Interviewer: The target is a ubiquitin-protein ligase from Pentapetalae, possibly just one domain of it. Its sequence is: MVDEALSILLLVASLPEGINEIGKLSFVQTLVEIIKDGTPKNKECAAALLLVLGSHNSSFILAALQYGSYDHLKEMSTSGTNRARRKANSIFRLISKSQHIG

The starting design is an 81-residue minibinder: SKRSLRRLEIPLELAYIALQRLQKKGKTDPKLRRRGKKVLKKVIKIARRMLKKAKKRGNKDATAVVKKILKKFEALLKKFN

Where do they meet?

Designer: On a largely helical surface. The binder's first two helices cover a hydrophobic patch including the target's Met1, Ala5, Ile8, Leu11, Val12, Leu15 and Phe27. Around it, the target's Glu4, Glu21 and Asp37 form salt bridges with the binder. All structures and changes in binding here are computed, and none is confirmed by measurement.

Interviewer: Each round is compared with the best design so far, the template. Is the R7Q version a better binder than the starting one?

Designer: No, they're predicted to be on par. In the binder's first helix, Arg7 forms a salt bridge with the target's Asp37 and a hydrogen bond to the Glu33 backbone. Glutamine loses both but still touches the target's Val2 and Ile34, suggesting those polar links add little. The template stays.

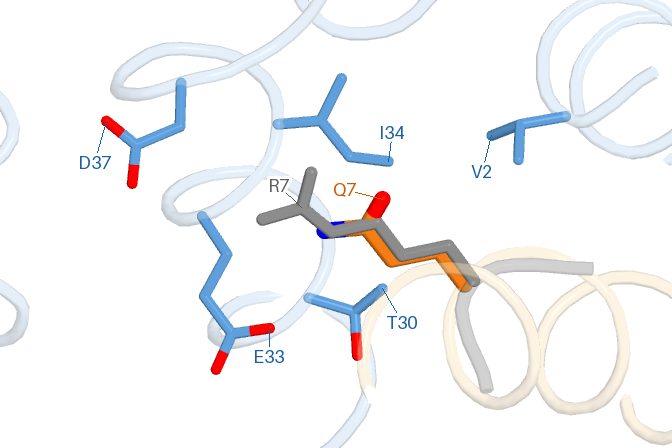
R7Q near the target's Val2, Glu33, Ile34 and Asp37, with the old side chain gray, the new one orange and target residues blue. The close-ups each come from a single predicted structure, whose polar contacts are dashed; the text follows the consensus of the predictions, so the two can differ.

Interviewer: What would you anticipate from L12T?

Designer: Essentially no change in predicted binding. Leu12, also in the first helix, lies against the target's Ala5 and Ile8. The shorter threonine reaches only Ala5, so the Ile8 contact seems dispensable here. Leucine remains.

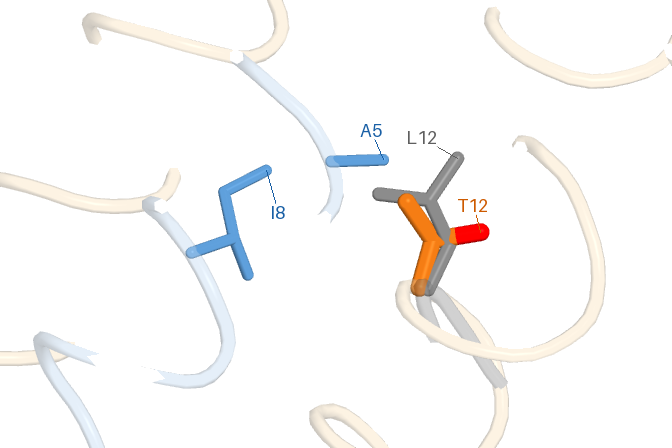
L12T beside the target's Ala5 and Ile8.

Interviewer: What's A18V likely to do to binding?

Designer: Enhance it, the prediction says. Ala18 in the first helix only grazes the target's Val12, Glu21 and Ile22. Valine sits firmly against Val12, Gly18 and Glu21, so its extra methyl groups probably fill spare room. Nearby, the binder gains contacts with the target's Leu9 and Leu15 and loses those with Leu25. This becomes the template.

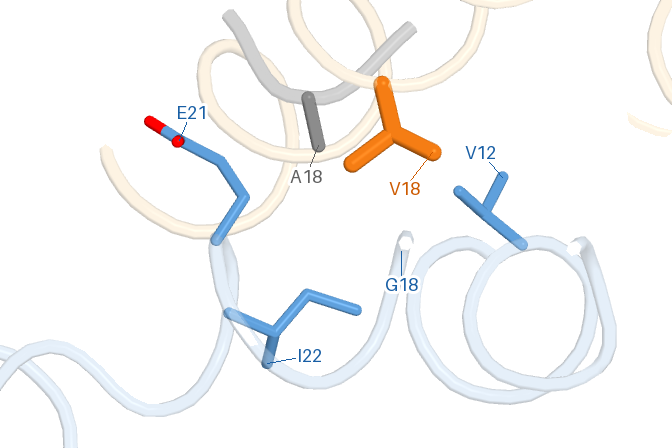
A18V among the target's Val12, Gly18, Glu21 and Ile22.

Interviewer: Does the A54H variant bind less well than that template?

Designer: Yes, less well in the prediction. Ala54, in the second helix, touches the target's Met1, as does histidine. Elsewhere, binder Ala15 leaves the target's Val12, and binder Arg35 loses a hydrogen bond to the Ser14 backbone. The larger ring may disturb how the helices sit, so alanine stays.

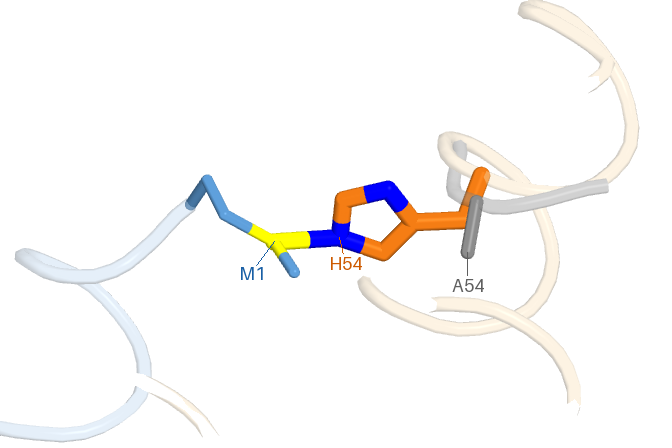
A54H next to the target's Met1.

Interviewer: Would you expect A62V to loosen the binder's hold?

Designer: No, the modelled hold is about the same. From the third helix, Ala62 just brushes the target's Met1. Valine makes fuller contact, while binder Ala15 loses touch with the target's Val12. With no net gain, the template stands.

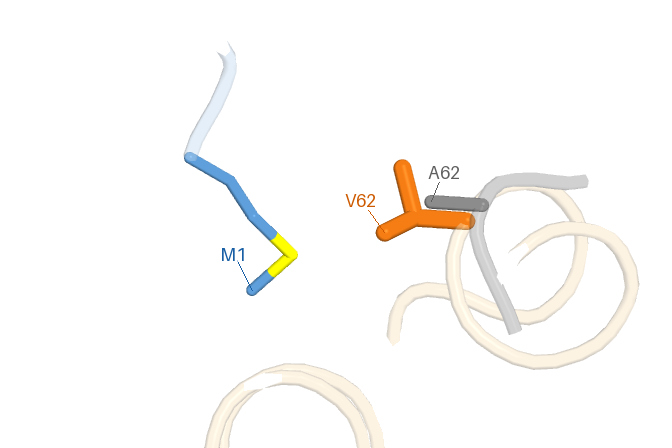
A62V next to the target's Met1.

Interviewer: Weaker or stronger: the binder with L12Y?

Designer: Far weaker, as computed. Tyrosine meets the target's Ala5 and Ile8 just as leucine does, but other binder residues slip: Ala15 from the target's Val12, and Leu22 from its Leu15. Arg35's hydrogen bond goes too. I infer that the ring is too bulky for this space. Leucine is kept.

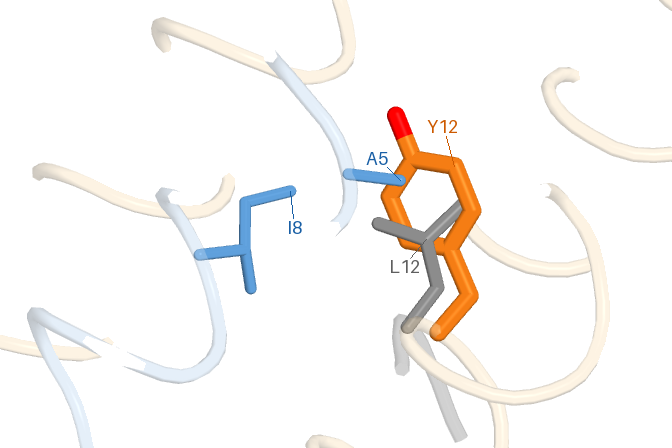
L12Y beside the target's Ala5 and Ile8.

Interviewer: Do V43Y, I46Y and M50D together make a better binder?

Designer: No, a much poorer one is predicted. All lie in the second helix. Tyr43 keeps valine's contact with the target's Ile8, but Tyr46 loses isoleucine's. Met50 lies across the target's Met1, Glu4 and Ala5, whereas aspartate touches only Met1 and brings a negative charge close to Glu4. The whole binder shifts. Crowding and repulsion are both plausible, but no single substitution can be blamed, and none is retained.

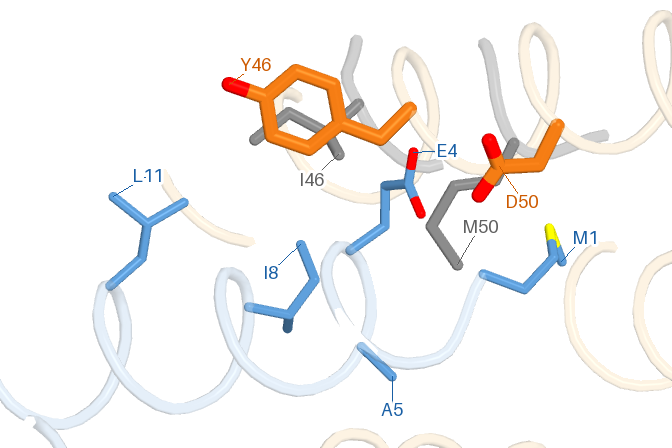
M50D and I46Y with the target's Met1, Glu4, Ala5, Ile8 and Leu11.

Interviewer: What outcome would you anticipate with L12H?

Designer: A decline in predicted binding. Histidine preserves leucine's contacts with the target's Ala5 and Ile8, yet binder Pro11 parts from the target's Leu6, and binder Ala15 from Val12. Since the small, polar threonine is tolerated and tyrosine isn't, ring shape looks a likelier problem than polarity. The template is unchanged.

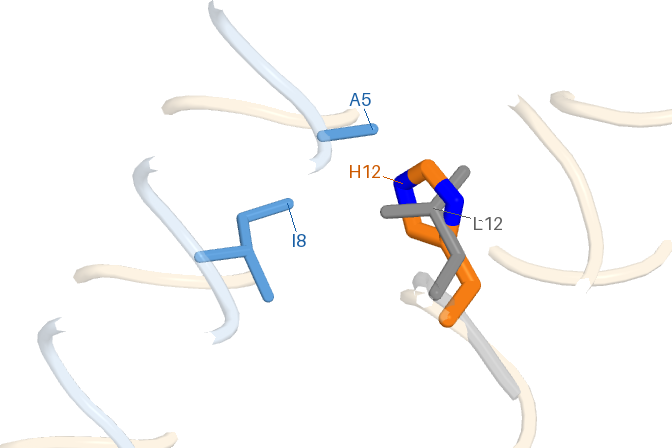
L12H beside the target's Ala5 and Ile8.

Interviewer: What is V66F likely to do?

Designer: Diminish binding, according to the prediction. At this third-helix position, valine and phenylalanine both merely skim the target's Met1, so the direct contact doesn't explain it. Distant contacts with the target's Val12, Ser14 and Leu15 are lost, perhaps because the ring alters the binder's own packing. Valine stays.

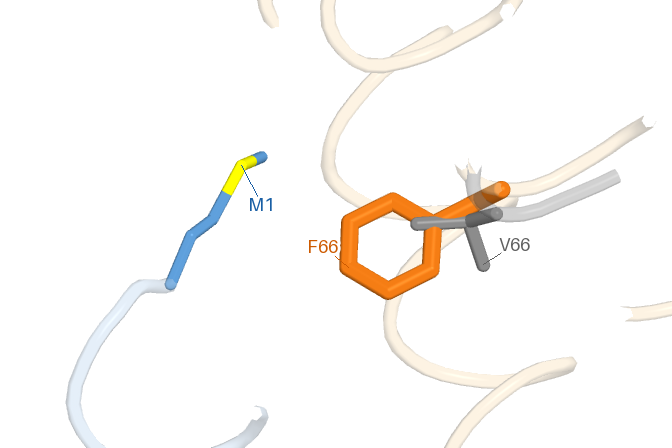
V66F near the target's Met1.

Interviewer: Does the P11A variant bind less well than the template?

Designer: No, it's predicted to bind better. Pro11 touches the target's Ala5, Leu6, Leu9 and Phe27, and alanine keeps only Ala5, so local contacts don't account for the gain. Proline lacks the backbone hydrogen that helical bonding needs, and alanine may let the first helix form more regularly. P11A joins A18V in the template.

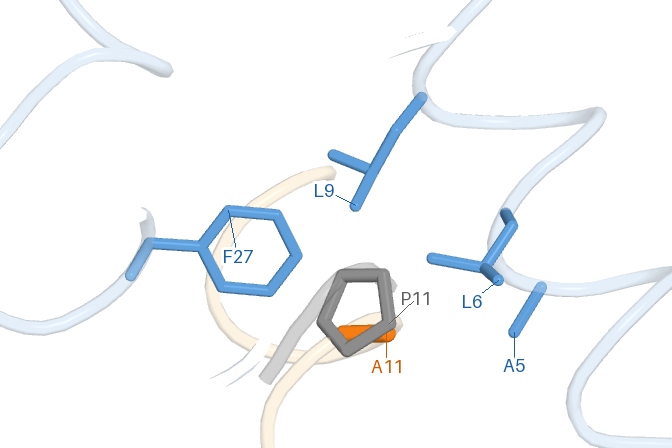
P11A with the target's Ala5, Leu6, Leu9 and Phe27.

Interviewer: Would A15L loosen the hold?

Designer: Yes, it loosens in the prediction. Ala15, in the middle of the first helix, sits lightly by the target's Ile8 and Leu9. Leucine presses against both and against Val12, but binder Ala11 loses the target's Ala5, and binder Val18 loses Val12 and Gly18. The longer side chain probably props its neighbours away from the surface. Alanine remains.

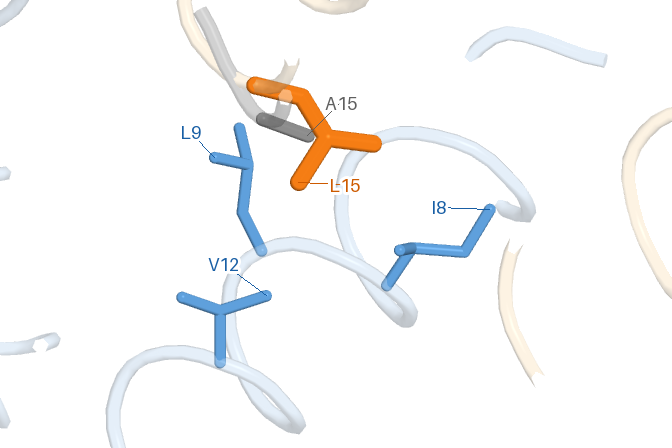
A15L among the target's Ile8, Leu9 and Val12.

Interviewer: Weaker or stronger with R3E?

Designer: Neither, as modelled. Near the start of the first helix, Arg3 forms a salt bridge with the target's Asp37. Glutamate gives that up and sits near the like-charged Glu33. As with R7Q, charge seems to matter little at this edge, possibly because water screens it. The template keeps arginine.

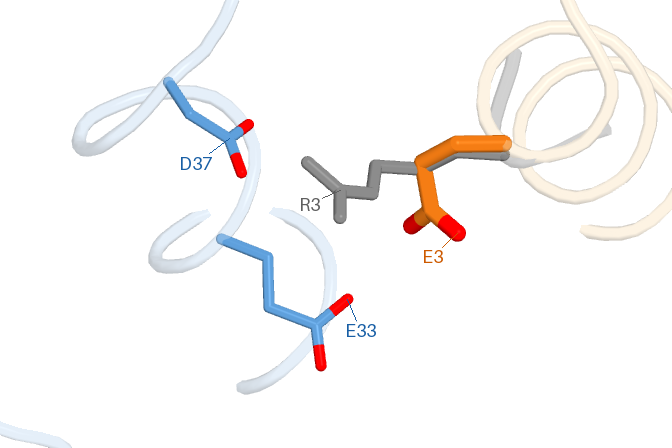
R3E near the target's Glu33 and Asp37.

Interviewer: Is the I10V version a better binder?

Designer: No, their predicted binding is comparable. Ile10 in the first helix rests on the target's Phe27, and valine, a carbon shorter, does too. Either branched side chain appears sufficient, and the template stays as it is.

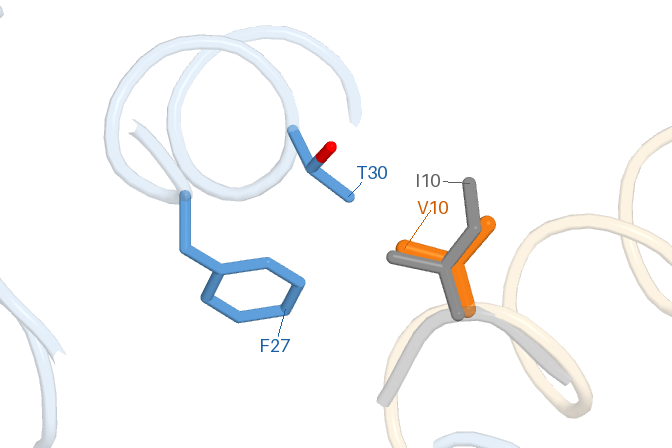
I10V by the target's Phe27 and Thr30.

Interviewer: What would you anticipate from combining L5V, L14V and K67R?

Designer: An improvement in computed binding. Position 5 in the first helix and position 67 in the third have no lasting target contact before or after. Val14 keeps leucine's contacts with the target's Leu9 and Phe27, and neighbouring Ala15 now reaches Leu9. A shorter side chain might let the helix settle closer, but the substitutions aren't tested separately, so the credit is shared. All three enter the template.

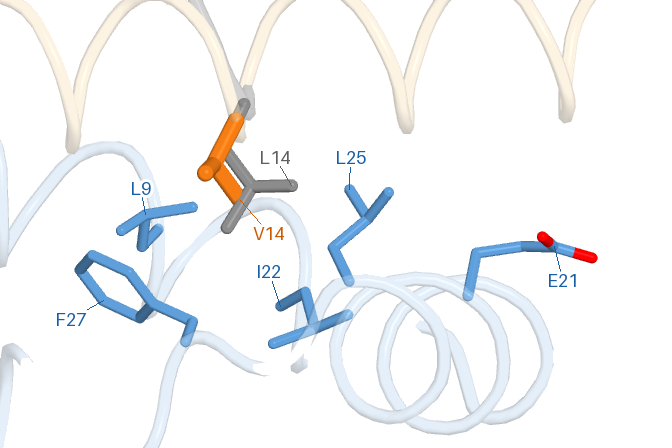
L14V with the target's Leu9, Glu21, Ile22, Leu25 and Phe27.

Interviewer: What's R35K likely to do?

Designer: Likely nothing, going by the prediction. Arg35 in the second helix leans on the target's Leu15, and so does lysine. Both have a long hydrocarbon stem, which is presumably what that leucine needs. Arginine stays.

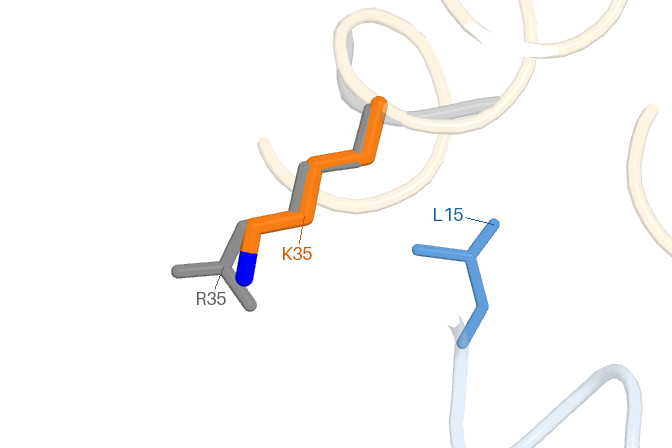
R35K beside the target's Leu15.

Interviewer: Does the A62N variant bind less well?

Designer: No, about as well in the prediction. Asparagine turns alanine's glancing contact with the target's Met1 into a fuller one, as valine does. Polar or nonpolar, extra contact from here seems to earn nothing, so the template keeps alanine.

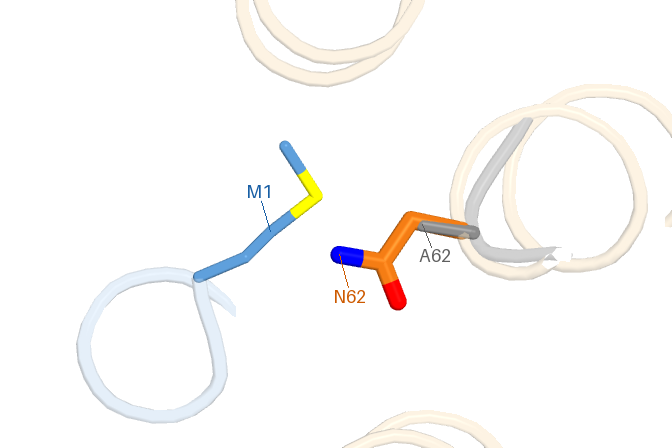
A62N next to the target's Met1.

Interviewer: Would you expect L12E to loosen the hold?

Designer: No, the predicted hold is essentially unchanged. In this template Leu12 touches only the target's Ala5, and glutamate just grazes Ala5 and Ile8. That fits a position that contributes little directly and accepts polar side chains but not rings. Leucine remains.

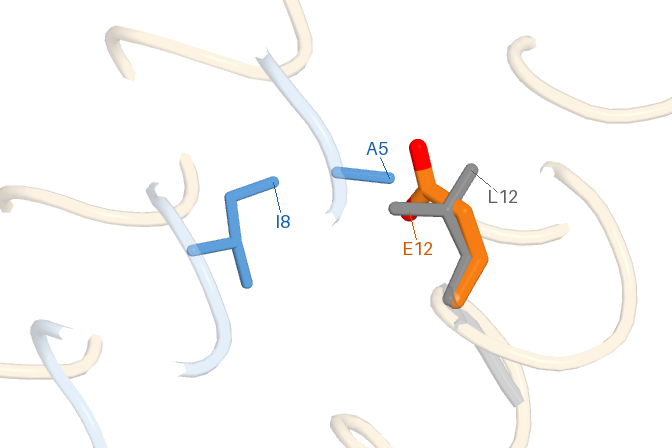
L12E beside the target's Ala5 and Ile8.

Interviewer: Which design comes out best overall?

Designer: The one carrying L5V, P11A, L14V, A18V and K67R. It's predicted to bind far better than the start, with a confidently modelled interface. Its sequence is: SKRSVRRLEIALEVAYIVLQRLQKKGKTDPKLRRRGKKVLKKVIKIARRMLKKAKKRGNKDATAVVRKILKKFEALLKKFN

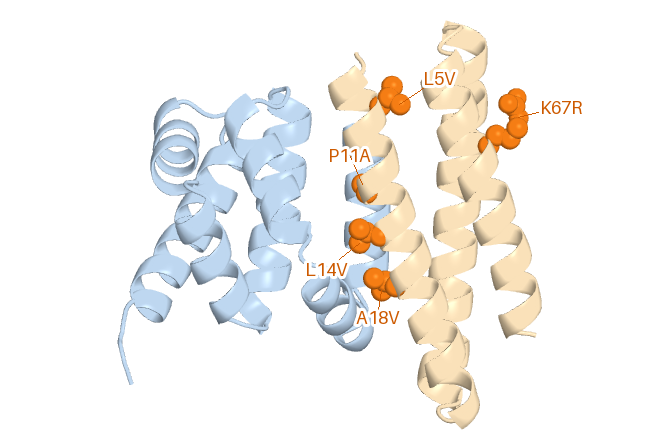
The final complex, with the target pale blue, the binder pale orange and side chains that differ from the start as orange spheres.

Interviewer: So what does this target want from a binder?

Designer: The predictions favor compact hydrophobic side chains along the first helix: alanine over proline at 11, facing the target's Ala5 and Phe27; alanine over leucine at 15, by Leu9; and valine at 18, against Val12, Gly18 and Glu21. Valine at 14 fits too, though its benefit isn't isolated.

In the second helix, binder Val39, Val43, Ile46 and Met50 cover the target's hydrophobic strip from Met1 to Leu15. The predictions favor keeping that face aliphatic, though the evidence is one combined change to tyrosines and an aspartate.

They disfavor rings at binder positions 12, 54 and 66. They're largely indifferent to the salt bridges from 3 and 7, conservative swaps at 10 and 35, and extra contact from 62. Above all, they favor filling spare room without displacing neighbouring residues.